The target was a bacterial DUF736 domain-containing protein.

Target sequence: MALTLGTFTKLVDGSFTGVLKTLNSTANLAIVPVDKASENAPDHRVYAGNGQRYEVGAGWSQVAKSSGETYLNLKIGCPEFGTTWVRARLVKLENPGDDGTTHIALWEPRDR

Starting binder: GMSIAELIRELKRALRQGDRDTAIRLMRYALREKGMSYSSMFDILFPYDEDDPEEEDEAFFRFMQLQFYLLAQ

Nothing here was measured; every structure and every effect on binding is a computed prediction.

## Design 1

The binder edits S39->W + F60->Q were predicted to be very harmful. In the parent, S39 hydrogen-bonded to target E55, and F60 lay against target K75, I76 and G77. The variant could not be placed reliably on the target, and either edit might have been responsible.

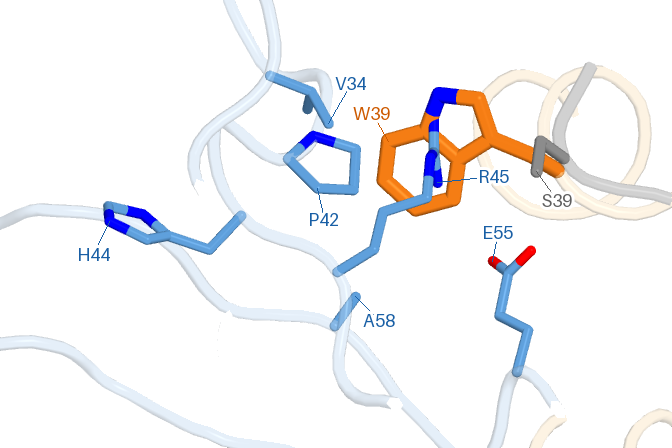
S39->W overlaid on the parent's pose, with the old side chain gray, the new one orange, and target residues including R45 and E55 blue. Dashes in these pictures mark polar contacts in a single prediction; the description keeps to bonds found in a majority of the models.

## Design 2

With M64->Q, predicted affinity decreased sharply. Binder M64 had rested on target V56, and glutamine left no convincing complex. A polar amide was probably a poor partner for that nonpolar side chain.

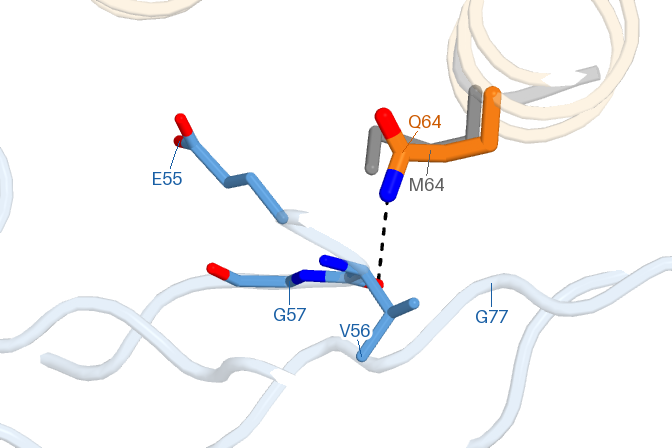
M64->Q beside target V56 and G57.

## Design 3

F60->I + F68->W caused a large decrease in predicted affinity. The parent's F60 covered target K75 to G77, while its F68 met target Y54 and P79. No dependable binding mode emerged to show whether the lost ring or the enlarged one mattered more.

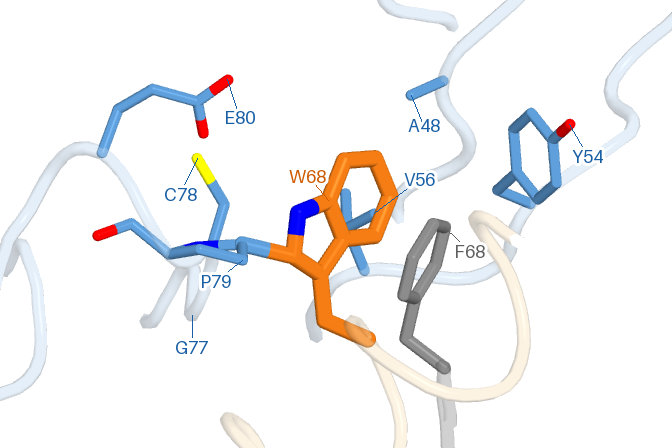
F68->W near target Y54, V56 and P79.

## Design 4

D43->L was predicted to be strongly harmful. The binder's aspartate had sat against target A41 and P42 and formed a salt bridge with target R45. Leucine cannot pair with that charge, which may explain why the binder's placement became uncertain.

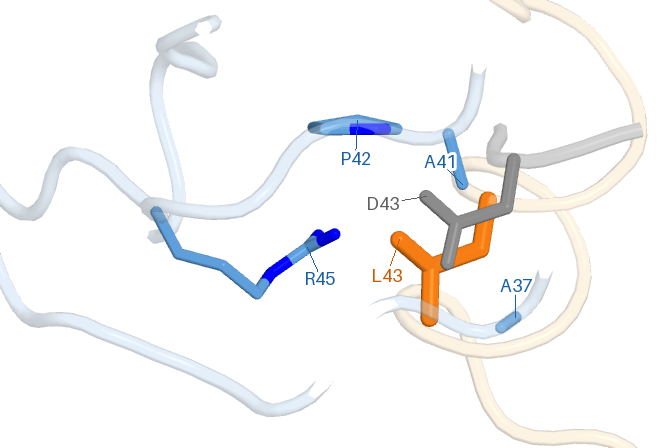
D43->L with target A41, P42 and R45.

## Design 5

After Y48->E, predicted affinity decreased steeply. Binder Y48 had shared a backbone hydrogen bond with target N40, leaned on target N40, W60 and Q62, and hydrogen-bonded to target N73. Glutamate gave no reliable complex, plausibly because it could not replace the ring's broad surface.

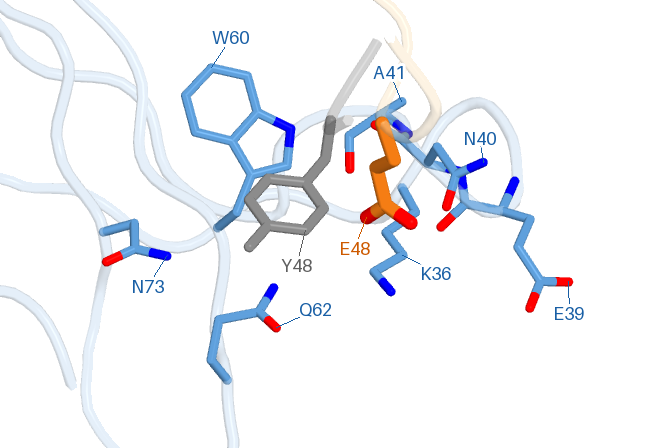
Y48->E overlaid on the parent's pose near target N40, W60, Q62 and N73.

## Design 6

F42->V was predicted to be harmful. The binder's phenylalanine had nestled among target P42, A58 and W60, whereas valine only grazed the first two and was probably too short. Elsewhere, binder F60 shifted its contacts toward target G57 and A58, and binder D52 lost its salt bridge to target R110.

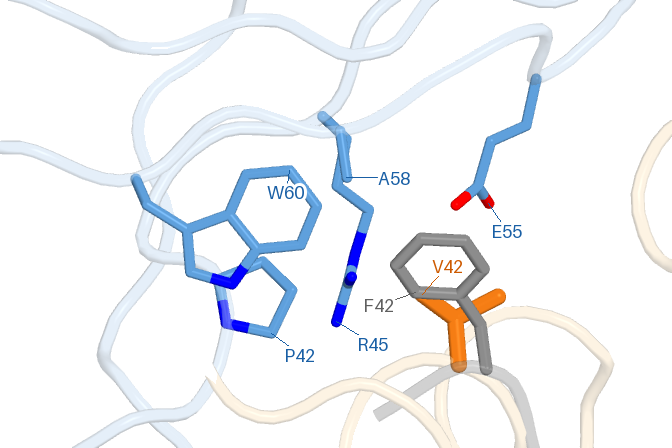
F42->V among target P42, A58 and W60.

## Design 7

L71->K greatly decreased predicted affinity. Binder L71 had no persistent contact with the target, yet the variant could not be positioned with confidence. The contacts did not explain this.

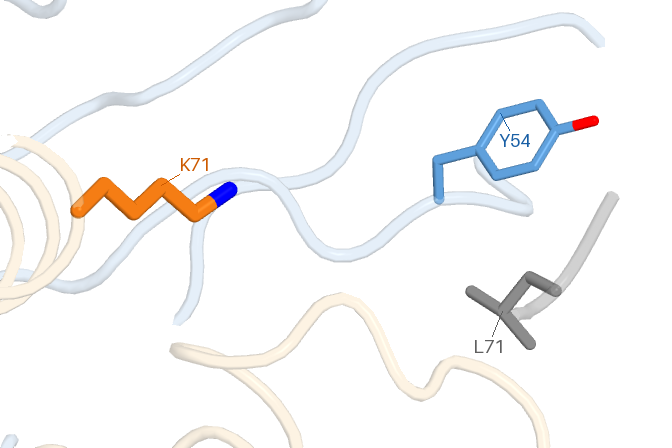
L71->K overlaid on the parent's pose near target Y54.

## Design 8

D51->N + P53->D was predicted to be helpful, and both edits were carried forward. Binder position 51 made no lasting target contact either way. Binder P53 had only brushed target R110, whereas D53 formed a backbone hydrogen bond to it, although binder Y48 lost its bond to target N73. Removing proline may have let the loop fit better, but neither edit was tried alone.

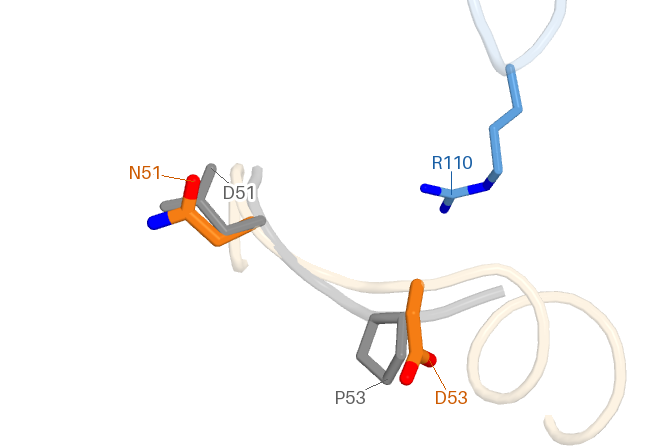
D51->N + P53->D beside target R110.

## Design 9

With E56->A, predicted affinity decreased. Neither side chain steadily touched the target, but binder D52 lost its salt bridge to target R110, while binder Y48 gained contact with target N40. The glutamate may have helped indirectly, by keeping this stretch of the binder acidic.

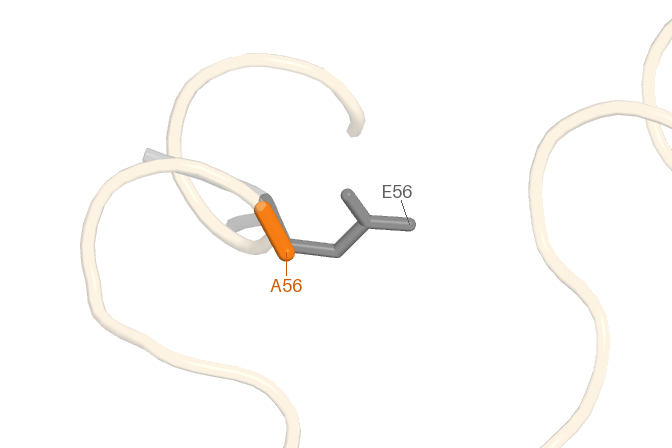
E56->A, with no target residue close enough to draw.

## Design 10

D57->A + F68->W was predicted to be very harmful. Binder A57 still touched target W85 but lacked the salt bridges to target K75 and R110, and binder D52 and D53 also lost interactions with that arginine. Binder position 68 exchanged target P79 for Y54 and V56. Lost charge pairing was a plausible cause, though the tryptophan could not be excluded.

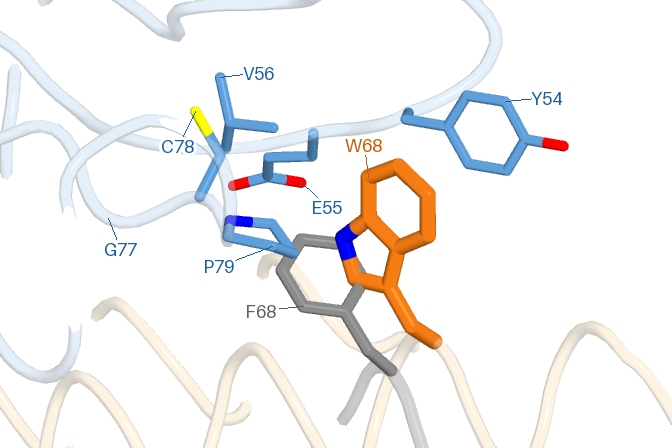
F68->W alongside target Y54, V56 and P79.

## Design 11

A30->G + F61->W increased predicted affinity, and the design became the parent. Binder W61 kept the phenylalanine's contacts with target G77, T83, T84 and W85 and added a hydrogen bond to the backbone of target T83. Binder position 30 had no regular target contact before or after. Because the edits came together, the gain could not be assigned to either.

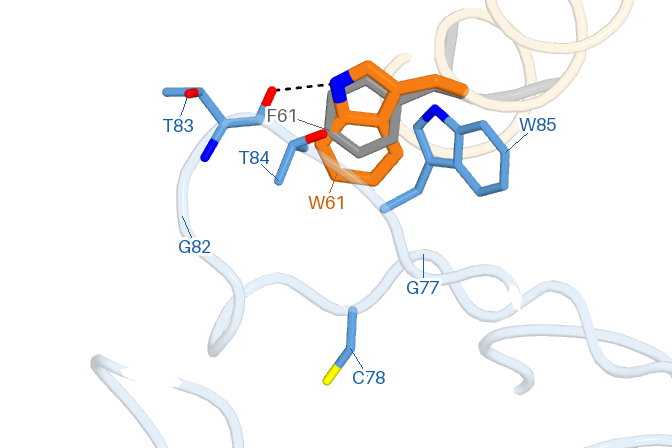
F61->W against target G77, T83, T84 and W85.

## Design 12

D52->P was predicted to be severely harmful. Binder D52 had formed salt bridges with target K75 and R110, plus a backbone hydrogen bond to the latter. Proline removes the charge and the backbone NH and restricts the loop, any of which might explain why no trustworthy complex appeared.

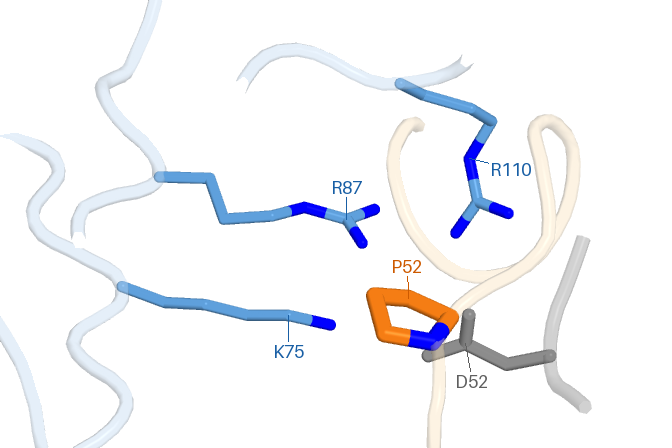
D52->P overlaid on the parent's pose near target K75, R87 and R110.

## Design 13

With Q67->K, predicted affinity increased, and the edit was kept. The binder's glutamine had scarcely reached target E55, whereas lysine hydrogen-bonded to its backbone. A longer, positive side chain probably suited this acidic neighbor, even though binder F60 lost contact with target G77.

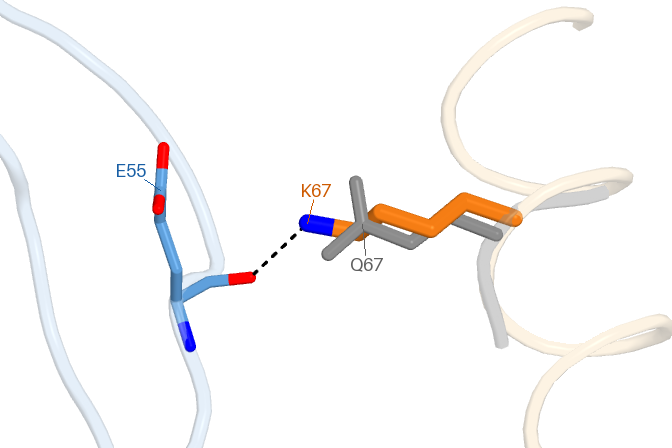
Q67->K beside target E55.

## Design 14

D52->P + K67->E sharply decreased predicted affinity. The parent's D52 paired with target K75, R87 and R110, and its K67 bonded to target E55; the variant had no credible placement. The proline had already been very harmful alone, so the glutamate's effect remained unknown.

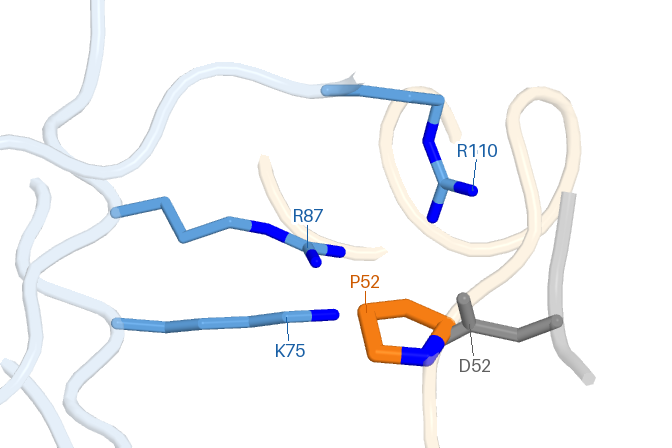
D52->P superimposed on the parent's pose beside target K75, R87 and R110.

## Design 15

M64->Y was predicted to be highly harmful. Tyrosine retained the contact with target V56, reached target G57 and hydrogen-bonded to its backbone. However, binder F46 lost its backbone hydrogen bond to target W60, and binder F68 left target C78. Together with the glutamine result, this suggested a site suited to a slim, nonpolar side chain.

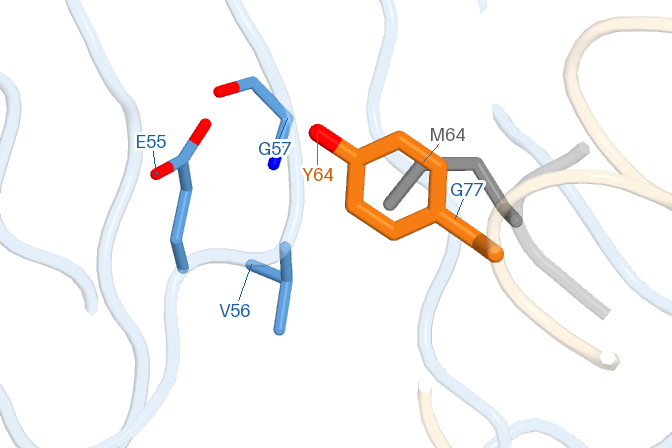
M64->Y next to target V56 and G57.

## Design 16

F60->D brought a large decrease in predicted affinity. The binder's ring had lain against target K75, I76 and W85, and aspartate yielded no reliable binding mode. Despite the nearby lysine, this spot seemed to need nonpolar bulk more than an opposite charge.

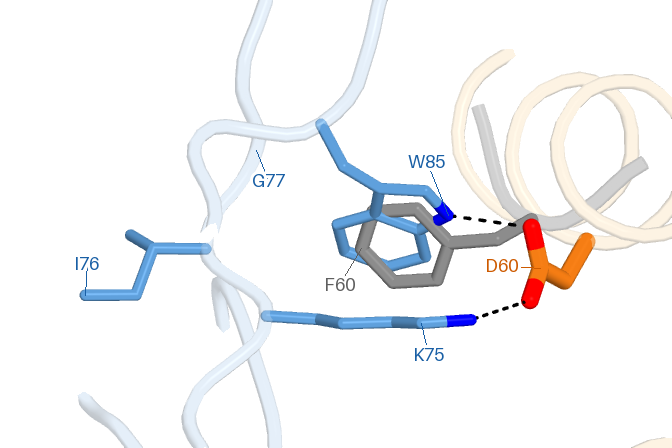
F60->D among target K75, I76, G77 and W85.

## Design 17

F46->V + K67->E was predicted to be very harmful. Binder F46 had made a backbone hydrogen bond to target W60, and binder K67 had bonded to the backbone of target E55. The variant's placement was uncertain. Valine might have altered the loop, or glutamate might have repelled target E55, but neither edit was isolated.

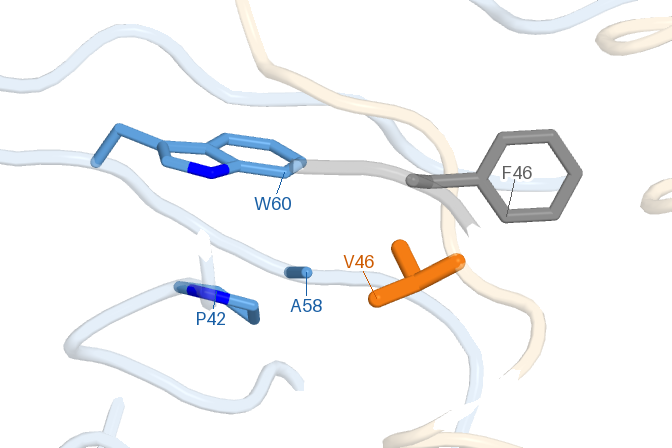
F46->V near target P42, A58 and W60.

## Design 18

W61->V was predicted to be harmless, with no clear gain, so the parent was retained. Valine still touched target T83 and W85 but lost the hydrogen bond and the contacts with target G77 and T84. Among other shifts, binder F60 regained target G77, perhaps compensating. The tryptophan's hydrogen bond therefore appeared dispensable.

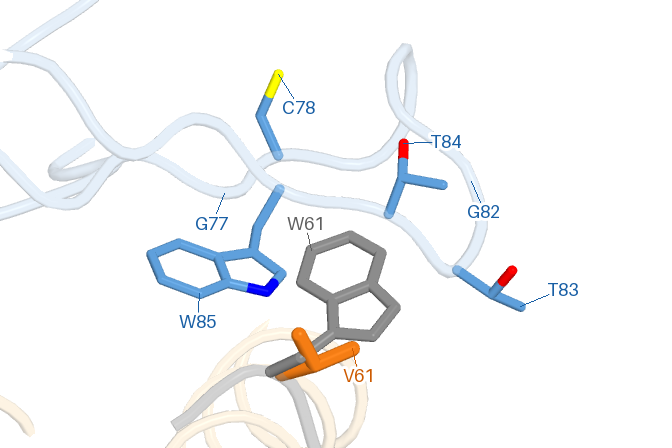
W61->V beside target T83, T84 and W85.

## The best design and what the target favors

Design 13 was the best overall, carrying A30->G + D51->N + P53->D + F61->W + Q67->K, with predicted affinity far above that of the starting binder.

Final binder: GMSIAELIRELKRALRQGDRDTAIRLMRYGLREKGMSYSSMFDILFPYDENDDEEEDEAFWRFMQLKFYLLAQ

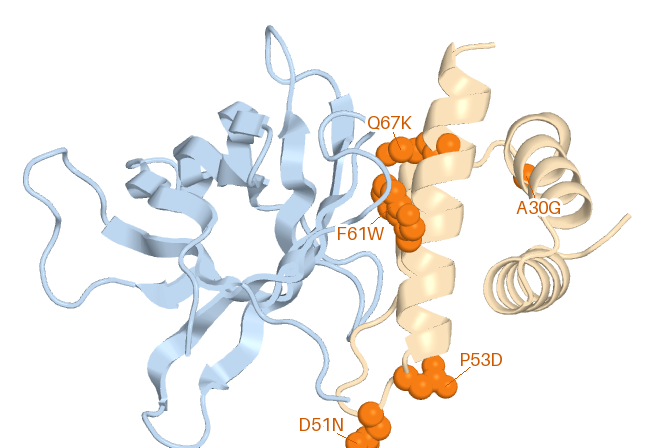
The final complex, with the target pale blue, the binder pale orange, and side chains that differ from the start as orange spheres.

The predictions favor a binder that matches the target's charges. Acidic side chains at binder 52 and 57 face target K75, R87 and R110, supported by a backbone hydrogen bond from binder D53. Binder D43 pairs with target R45, and lysine at binder 67 suits target E55.

They also favor well-fitted aromatic and nonpolar side chains: binder F42 and Y48 around target W60, binder F60 on target K75, I76 and W85, and binder M64 on target V56. Binder position 61 is more forgiving, accepting tryptophan or valine against target T83 and W85.

In the binder, the predictions argue against shrinking F42, placing acids at 48 or 60, polar or bulky replacements for M64, leucine at 43 and proline at 52. They also favor keeping E56 and L71, which mattered despite having no steady contact with the target.